The starting design is a 70-residue minibinder that lays two helices against a C-type lysozyme inhibitor domain-containing protein from Rhodospirillales, possibly just one domain of it.

Target: MNALEIAVFALALAGSGDPFVCQLQMNRVSCTNGYVASRNGQGNIEFDNGVEVLRLMDGTLAFSNGITTHWGSAGWVQFSNGMAVRRDRDGSFRSSNGLVCRAEGNMAAICAR

Starting design: SNPKEQEFLLKDARGDLLQYMKGVETPEEFDALVKNEVGILKENGASKETIRAFISIAKAIKEEYFRQRQ

Predicted complex (target, then binder):
């Protein structure tokens, strides 16, 4: 589990283009947009609001609130709530809402324009 | 970290690779994606054995994915 991965999930859950920062501390990632996550006993990512994120065998995601992912064109991964995310070569994630999420070391991620 | 955490790290890396590889057009792009996943594994405390296992899995996926481009 890392801050960048959780930042992308938090972005999908928020549905907002507002910038935010996530920080990893003591096996928890806390984001300034209010999302907090940790790994549960099954090894899945679970947010404090009760949403669990399952990774399926084909690599797609299923959120317990009903959000799913599938492949789109040109390297975009489509979320069923209308958002899309593309991983760039430098490891950053570009979102259809204009935010770009980047790792800031191994303990933080920033999602900003 | 413990063996169960290493299993989770490996599953996460494999799943992430599978999710994002569909936009890859060249073997070089695939290699860049794998390199980024290895970096994440290292940052999260993956053992050398876990990283080797991931690289082996990624190699098999790469060979299958690009075989039809002969």
């Amino acid at each position: 589990m890392n801050a960048l991965e959780i930042a992308v999930f938090a972005l999908a859950l928020a549905g907002s283009g507002d910038p935010f920062v996530c920080q990893l501390q003591m096996n928890r990632v806390s984001c300034t947009n209010g999302y907090v996550a940790s790994r549960n006993g099954q090894g899945n990512i679970e947010f404090d609001n009760g949403v669990e994120v399952l990774r399926l065998m084909d690599g797609t995601l299923a959120f317990s609130n009903g959000i799913t992912t599938h492949w789109g064109s040109a390297g975009w991964v489509q979320f069923s709530n209308g958002m899309a995310v593309r991983r760039d070569r430098d490891g950053s994630f570009r979102s259809s809402n204009g935010l770009v999420c980047r790792a800031e070391g191994n303990m933080a991620a920033i999602c900003a324009r | 970290s413990n063996p169960k955490e290493q299993e989770f790290l490996l599953k996460d890396a494999r799943g992430d690779l599978l999710q994002y590889m569909k936009g890859v057009e060249t073997p070089e792009e695939f290699d860049a994606l794998v390199k980024n996943e290895v970096g994440i594994l290292k940052e999260n405390g993956a053992s050398k054995e876990t990283i080797r296992a991931f690289i082996s899995i990624a190699k098999a996926i790469k060979e299958e994915y690009f075989r039809q481009r002969q």

Binder helix 1 supplies most of the interface, with F8 against target R39, Q42 and G43, and Q19 and Y20 on a largely hydrophobic strand surface around target V77. Helix 2 adds contacts near target N2, R87 and N106. All structures, gains and losses here are computed estimates, not measurements. Each mutant is built from and compared with the parent sequence, the best design so far.

## Mutant 1

Problem: How is E37Q predicted to fare against the parent sequence?

Solution: Far worse. Binder E37 on helix 2 forms a salt bridge with target R87, and the mutant has no reliable pose. Glutamine is similar in size but uncharged, suggesting that the charge matters here.

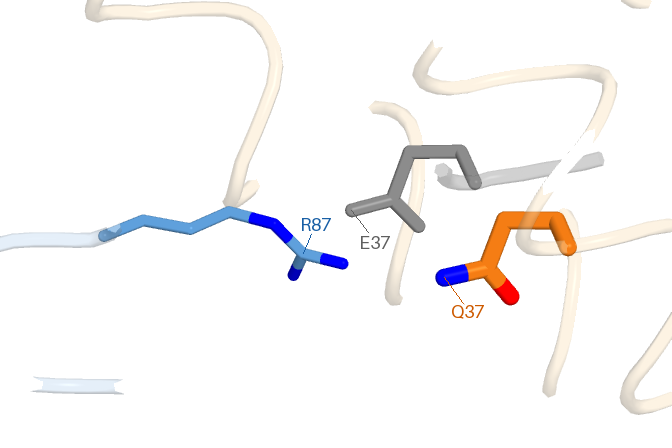
E37Q near target R87, with the old side chain gray, the new one orange and target residues blue. In every panel, a dashed line is a polar contact in that particular model; some don't hold up in repeat predictions, and the text doesn't count them.

## Mutant 2

Problem: Is L9K predicted to be beneficial, detrimental or neutral?

Solution: Strongly detrimental. Binder L9 on helix 1 only grazes target M1, which does little to explain why the lysine mutant cannot be placed confidently.

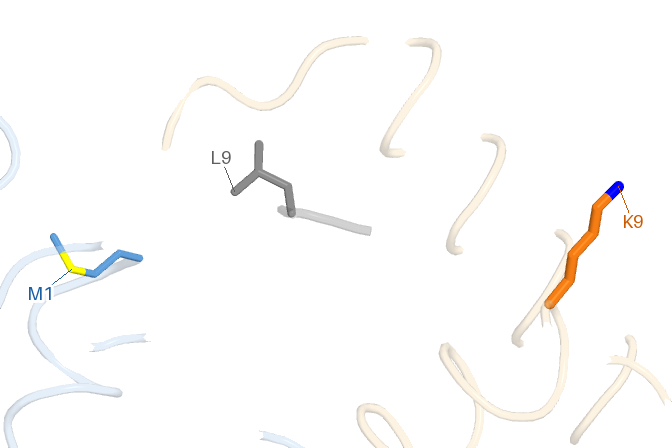
L9K overlaid on the parent's pose, near target M1.

## Mutant 3

Problem: Should D16L+K22R+I40M be avoided?

Solution: Yes, predicted binding drops sharply. In the parent, binder D16 pairs with target R87, K22 touches W71 and I40 touches N2. No dependable pose remains. Losing the acid is a plausible cause, but the substitutions cannot be separated.

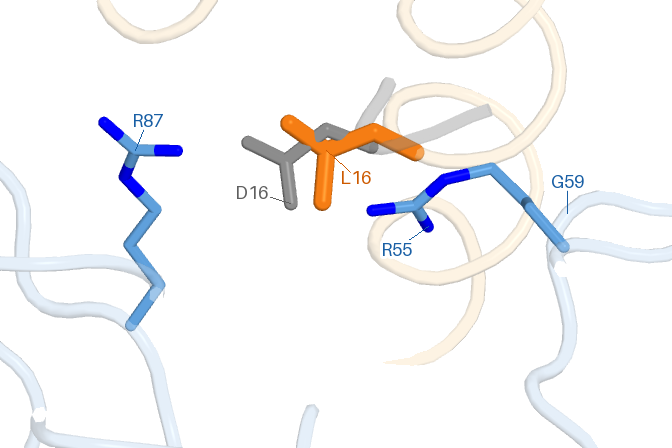
D16L overlaid on the parent's pose, with target R55, G59 and R87.

## Mutant 4

Problem: What net effect on binding is expected from D12H+G15Q+L18M?

Solution: A large loss, with no trustworthy pose. In the parent, binder D12 pairs with target R39, G15's backbone hydrogen-bonds to R55, and L18 rests against D58. Lost charge or crowding at the glycine could contribute.

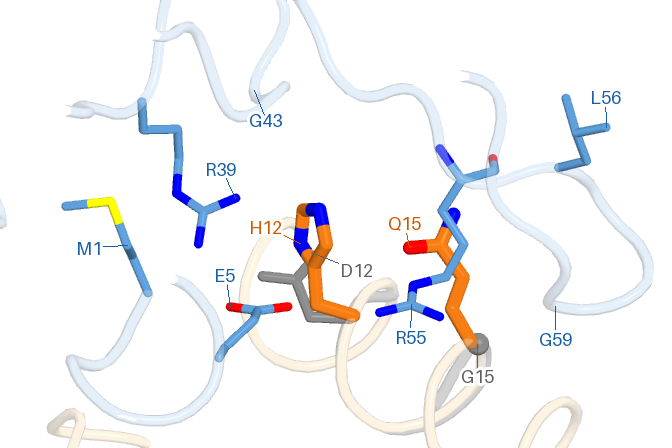
D12H and G15Q overlaid on the parent's pose, with target residues including R39 and R55.

## Mutant 5

Problem: How does F8W compare with the parent in predicted binding?

Solution: It fares better and is carried forward. Tryptophan on helix 1 meets the same target residues as phenylalanine, R39, Q42 and G43, probably covering them more fully with its larger ring. Binder L18 also gains contact with target G59.

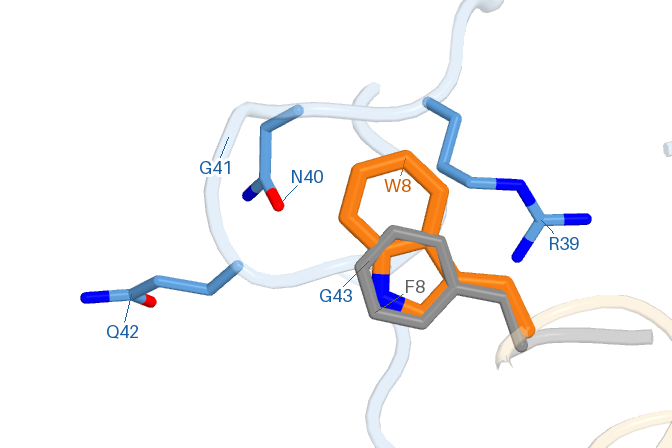
F8W against target R39 through G43.

## Mutant 6

Problem: Which label fits the prediction for D12A: beneficial, detrimental or neutral?

Solution: Highly detrimental, and the pose becomes uncertain. Alanine cannot form binder D12's salt bridge with target R39, which apparently outweighs any repulsion from nearby target E5.

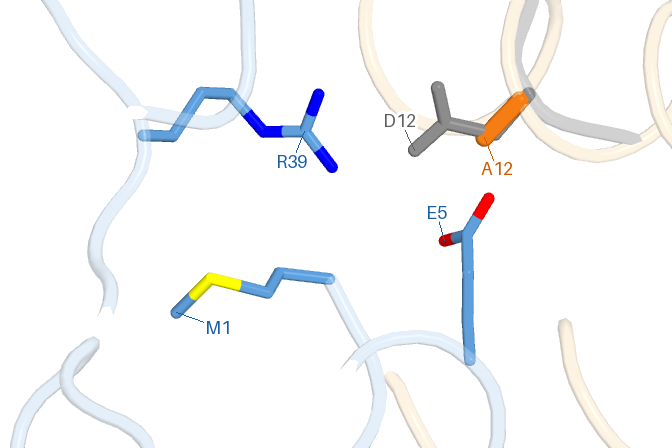
D12A overlaid on the parent's pose, with target M1, E5 and R39.

## Mutant 7

Problem: Is W8F+Q19E+L33Y a combination to avoid?

Solution: Yes, computed binding falls steeply, leaving no credible pose. W8F undoes the earlier gain, Q19E puts a charge where glutamine meets target L61 and V77, and L33Y enlarges a residue that brushes target R87. Burying a charge may be costly, but no substitution is isolated.

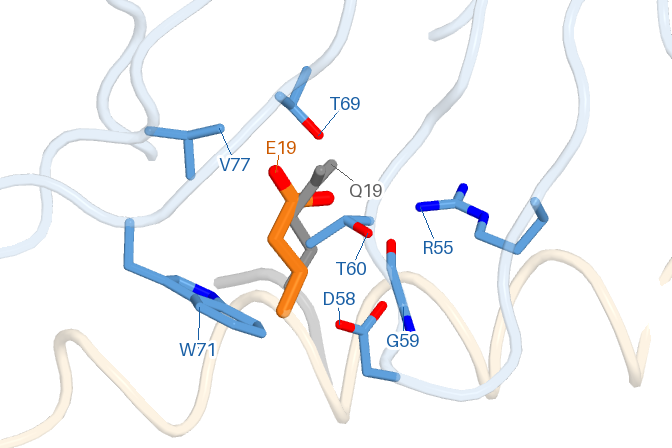
Q19E overlaid on the parent's pose, with target residues including T69, W71 and V77.

## Mutant 8

Problem: What is the predicted net effect of L33K?

Solution: A large loss. Binder L33 lightly touches target R87, and the mutant's placement is unreliable. Lysine beside that arginine may cause repulsion.

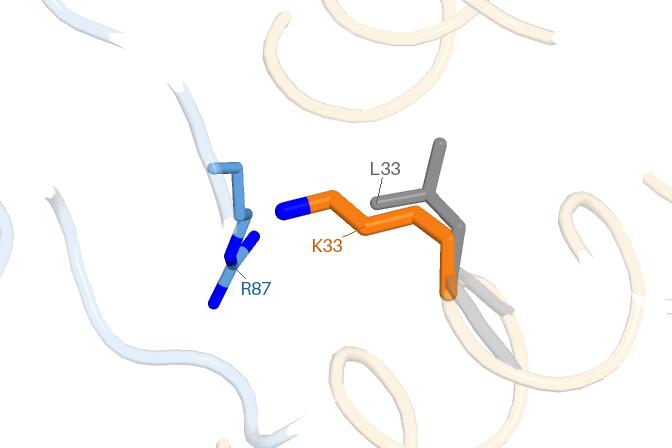
L33K overlaid on the parent's pose, beside target R87.

## Mutant 9

Problem: How is L18T expected to fare?

Solution: Much worse. Binder L18 lies against target loop residues D58 and G59, whereas the mutant yields no convincing pose. Threonine is shorter and less suited to helices, and either property could matter.

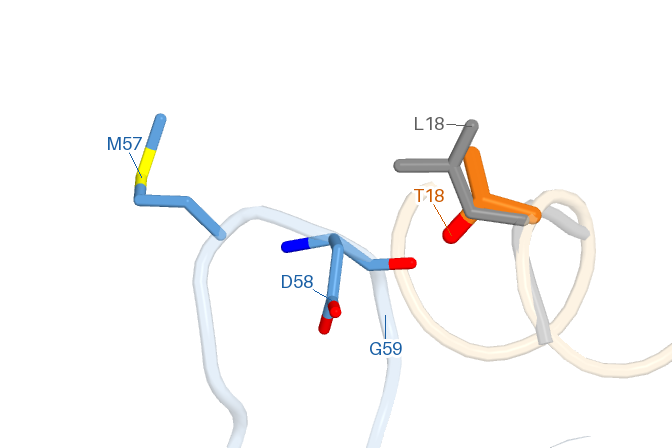
L18T overlaid on the parent's pose, with target M57, D58 and G59.

## Mutant 10

Problem: Is Q19M computed to be beneficial, detrimental or neutral?

Solution: Beneficial, so it joins the parent sequence. Methionine gives up glutamine's hydrogen bond to target T69 but keeps the contacts with L61 and V77 and the backbone hydrogen bond to W71. A nonpolar side chain seems to suit this patch better.

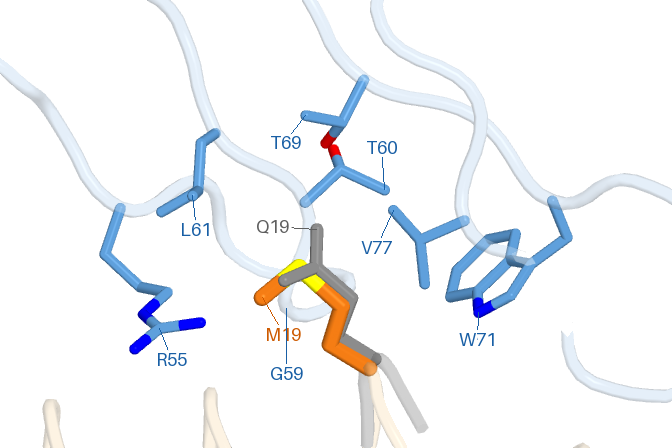
Q19M among target residues including L61, T69, W71 and V77.

## Mutant 11

Problem: Should N44R be avoided?

Solution: Yes, predicted binding drops. Binder N44 on helix 2 only skims target M1, while arginine hydrogen-bonds to its backbone, as binder D12 now does too. These added bonds leave the loss unexplained.

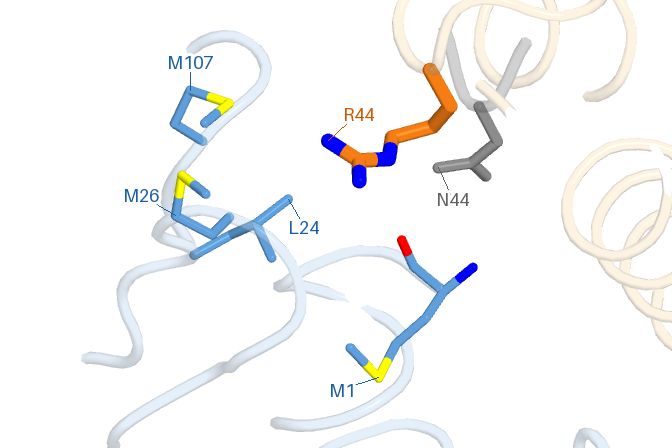
N44R with target M1, L24, M26 and M107.

## Mutant 12

Problem: What net change in binding is modelled for K11Q+Y20F+E43Y?

Solution: A large loss. Binder position 11 stays marginal to target R55. F20 keeps target V77 and F93 but trades R87 for V85. Y43 loses glutamate's hydrogen bond to target N106, though it still touches that residue and adds L24 and M107. This mutant alone cannot assign blame.

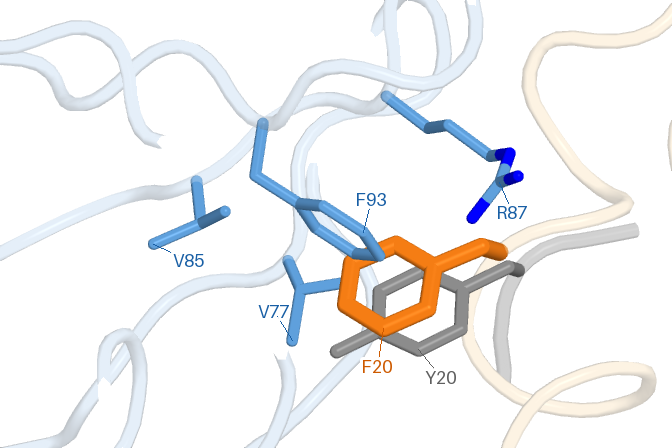
Y20F with target V77, V85, R87 and F93.

## Mutant 13

Problem: How does D12E fare in the predictions?

Solution: Better, and it is kept. Glutamate preserves the salt bridge with target R39 and adds a hydrogen bond to the M1 backbone, despite lying near target E5. Together with D12A, this suggests that the position needs an acid and benefits from extra reach.

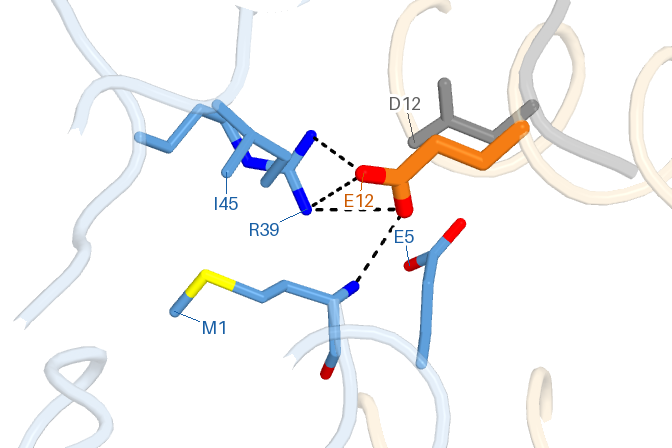
D12E with target M1, E5, R39 and I45.

## Mutant 14

Problem: Is the expected effect of D16E beneficial, detrimental or neutral?

Solution: Neutral, so the parent stays. Binder D16 now pairs with target R55, close to E5. Glutamate keeps that salt bridge and presses against both residues, while binder E12 gains contact with E5 and E37 pairs with R87. Either acid appears adequate.

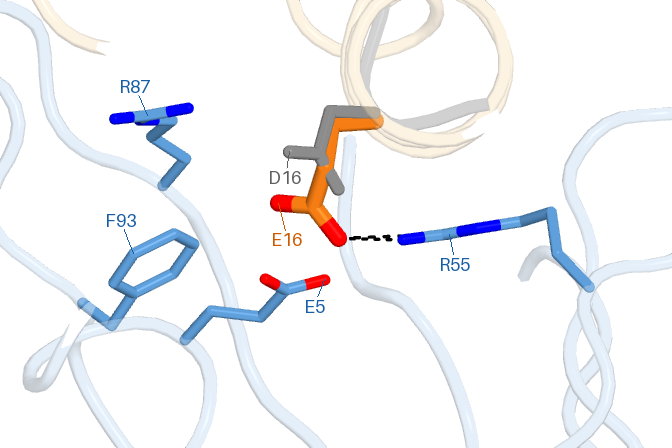
D16E with target E5, R55, R87 and F93.

## Mutant 15

Problem: Should Y20F on its own be avoided?

Solution: Yes, predicted binding falls sharply. Phenylalanine touches target V77, R87 and F93 just as tyrosine does. Elsewhere, binder E37 pairs with R87, but W8, L33 and I40 lose contact with target G41, R87 and N2, respectively. The hydroxyl may help seat the binder, although no hydrogen bond from it is seen.

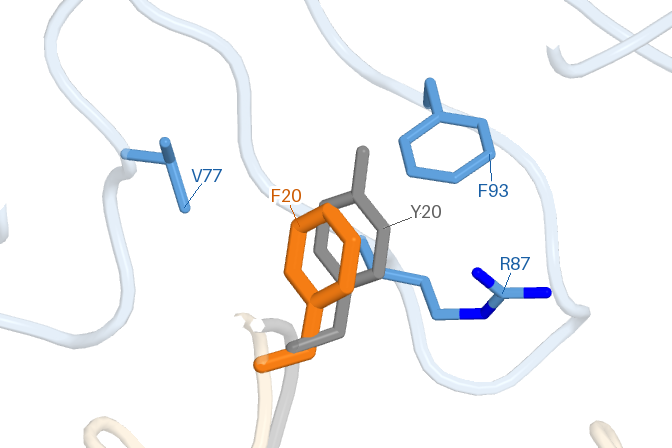
Y20F with target V77, R87 and F93.

## Mutant 16

Problem: What is the computed net effect of K22H?

Solution: Essentially none, and the parent is retained. Lysine and histidine both lean on target W71, so this helix 1 position seems not to require a full positive charge.

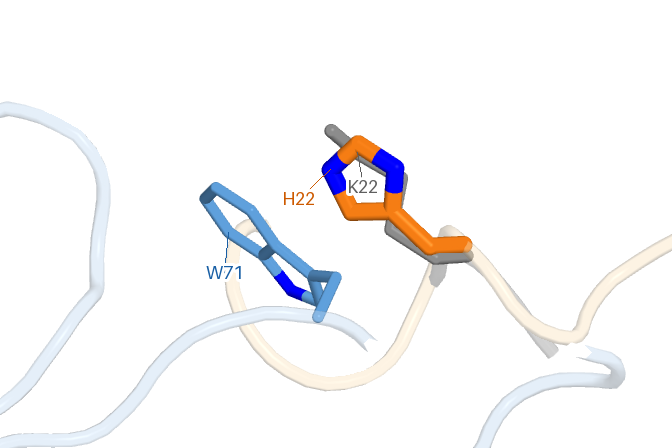
K22H beside target W71.

## Mutant 17

Problem: How is G23H predicted to compare with the parent?

Solution: It fares far worse. Binder G23 just brushes target G75 and R86, whereas histidine sits against G75. The ring may crowd a close approach that glycine permits.

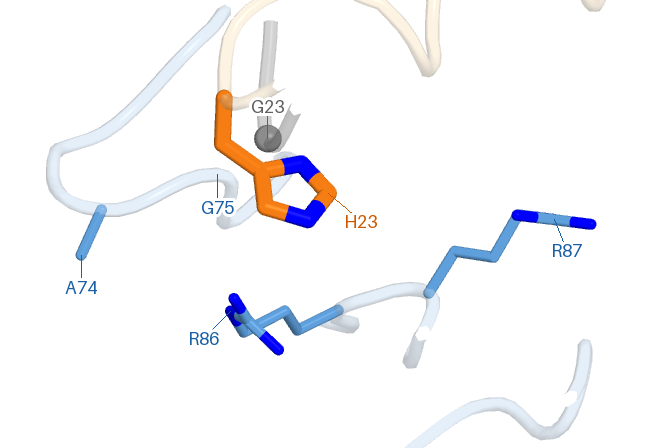
G23H with target A74, G75, R86 and R87.

## Mutant 18

Problem: Is K22H+L33Y+N36D predicted to be beneficial, detrimental or neutral?

Solution: Beneficial, and all three substitutions are kept. Binder H22 still meets target W71, Y33 takes over leucine's contact with R87, and D36 turns a glancing contact with R87 into a salt bridge. Binder M19 also reaches target T69. Since K22H alone is neutral, the gain probably arises around R87, but Y33 and D36 cannot be credited separately.

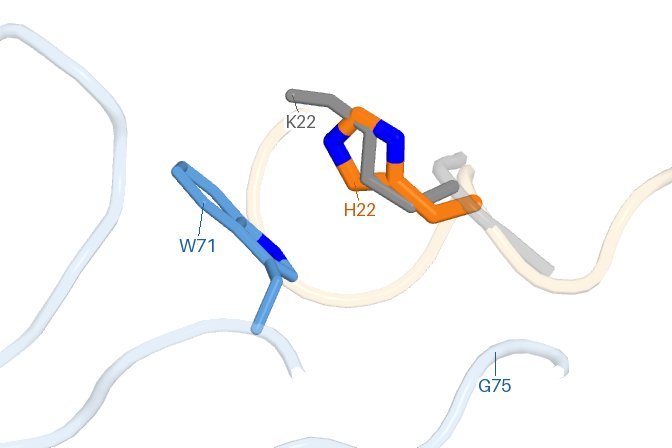
K22H with target W71 and G75.

## The resulting design

The best design carries F8W+D12E+Q19M+K22H+L33Y+N36D. It is predicted to bind far better than the starting design, with a confidently modelled interface.

Final design: SNPKEQEWLLKEARGDLLMYMHGVETPEEFDAYVKDEVGILKENGASKETIRAFISIAKAIKEEYFRQRQ

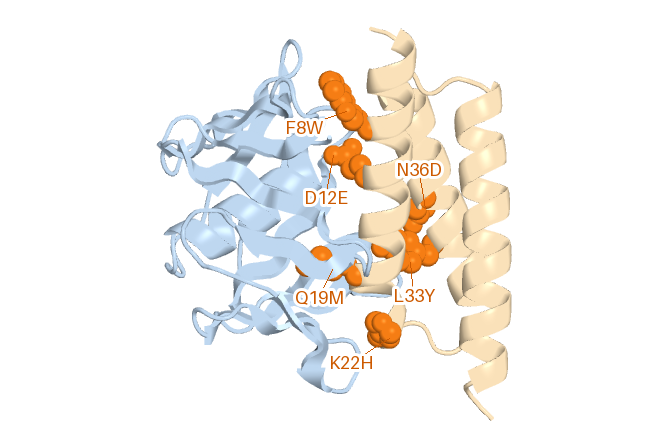
The whole final complex, with the target pale blue, the binder pale orange and changed side chains as orange spheres.

## What the target favors

The predictions favor acids facing the target's arginines: binder E12 for R39, aspartate or glutamate at 16 for R55, and D36, introduced alongside Y33, for R87. Binder E37 matters in the starting design, although its salt bridge is absent from the final model.

On helix 1, they favor tryptophan at 8, leucine at 18, methionine at 19 and tyrosine at 20, the last two covering the target's hydrophobic patch around V77. Position 22 accepts lysine or histidine against target W71.

They disfavor removing the charge at binder positions 12 or 37, lysine at 9 or 33, arginine at 44, threonine at 18, phenylalanine at 20 and histidine in place of G23.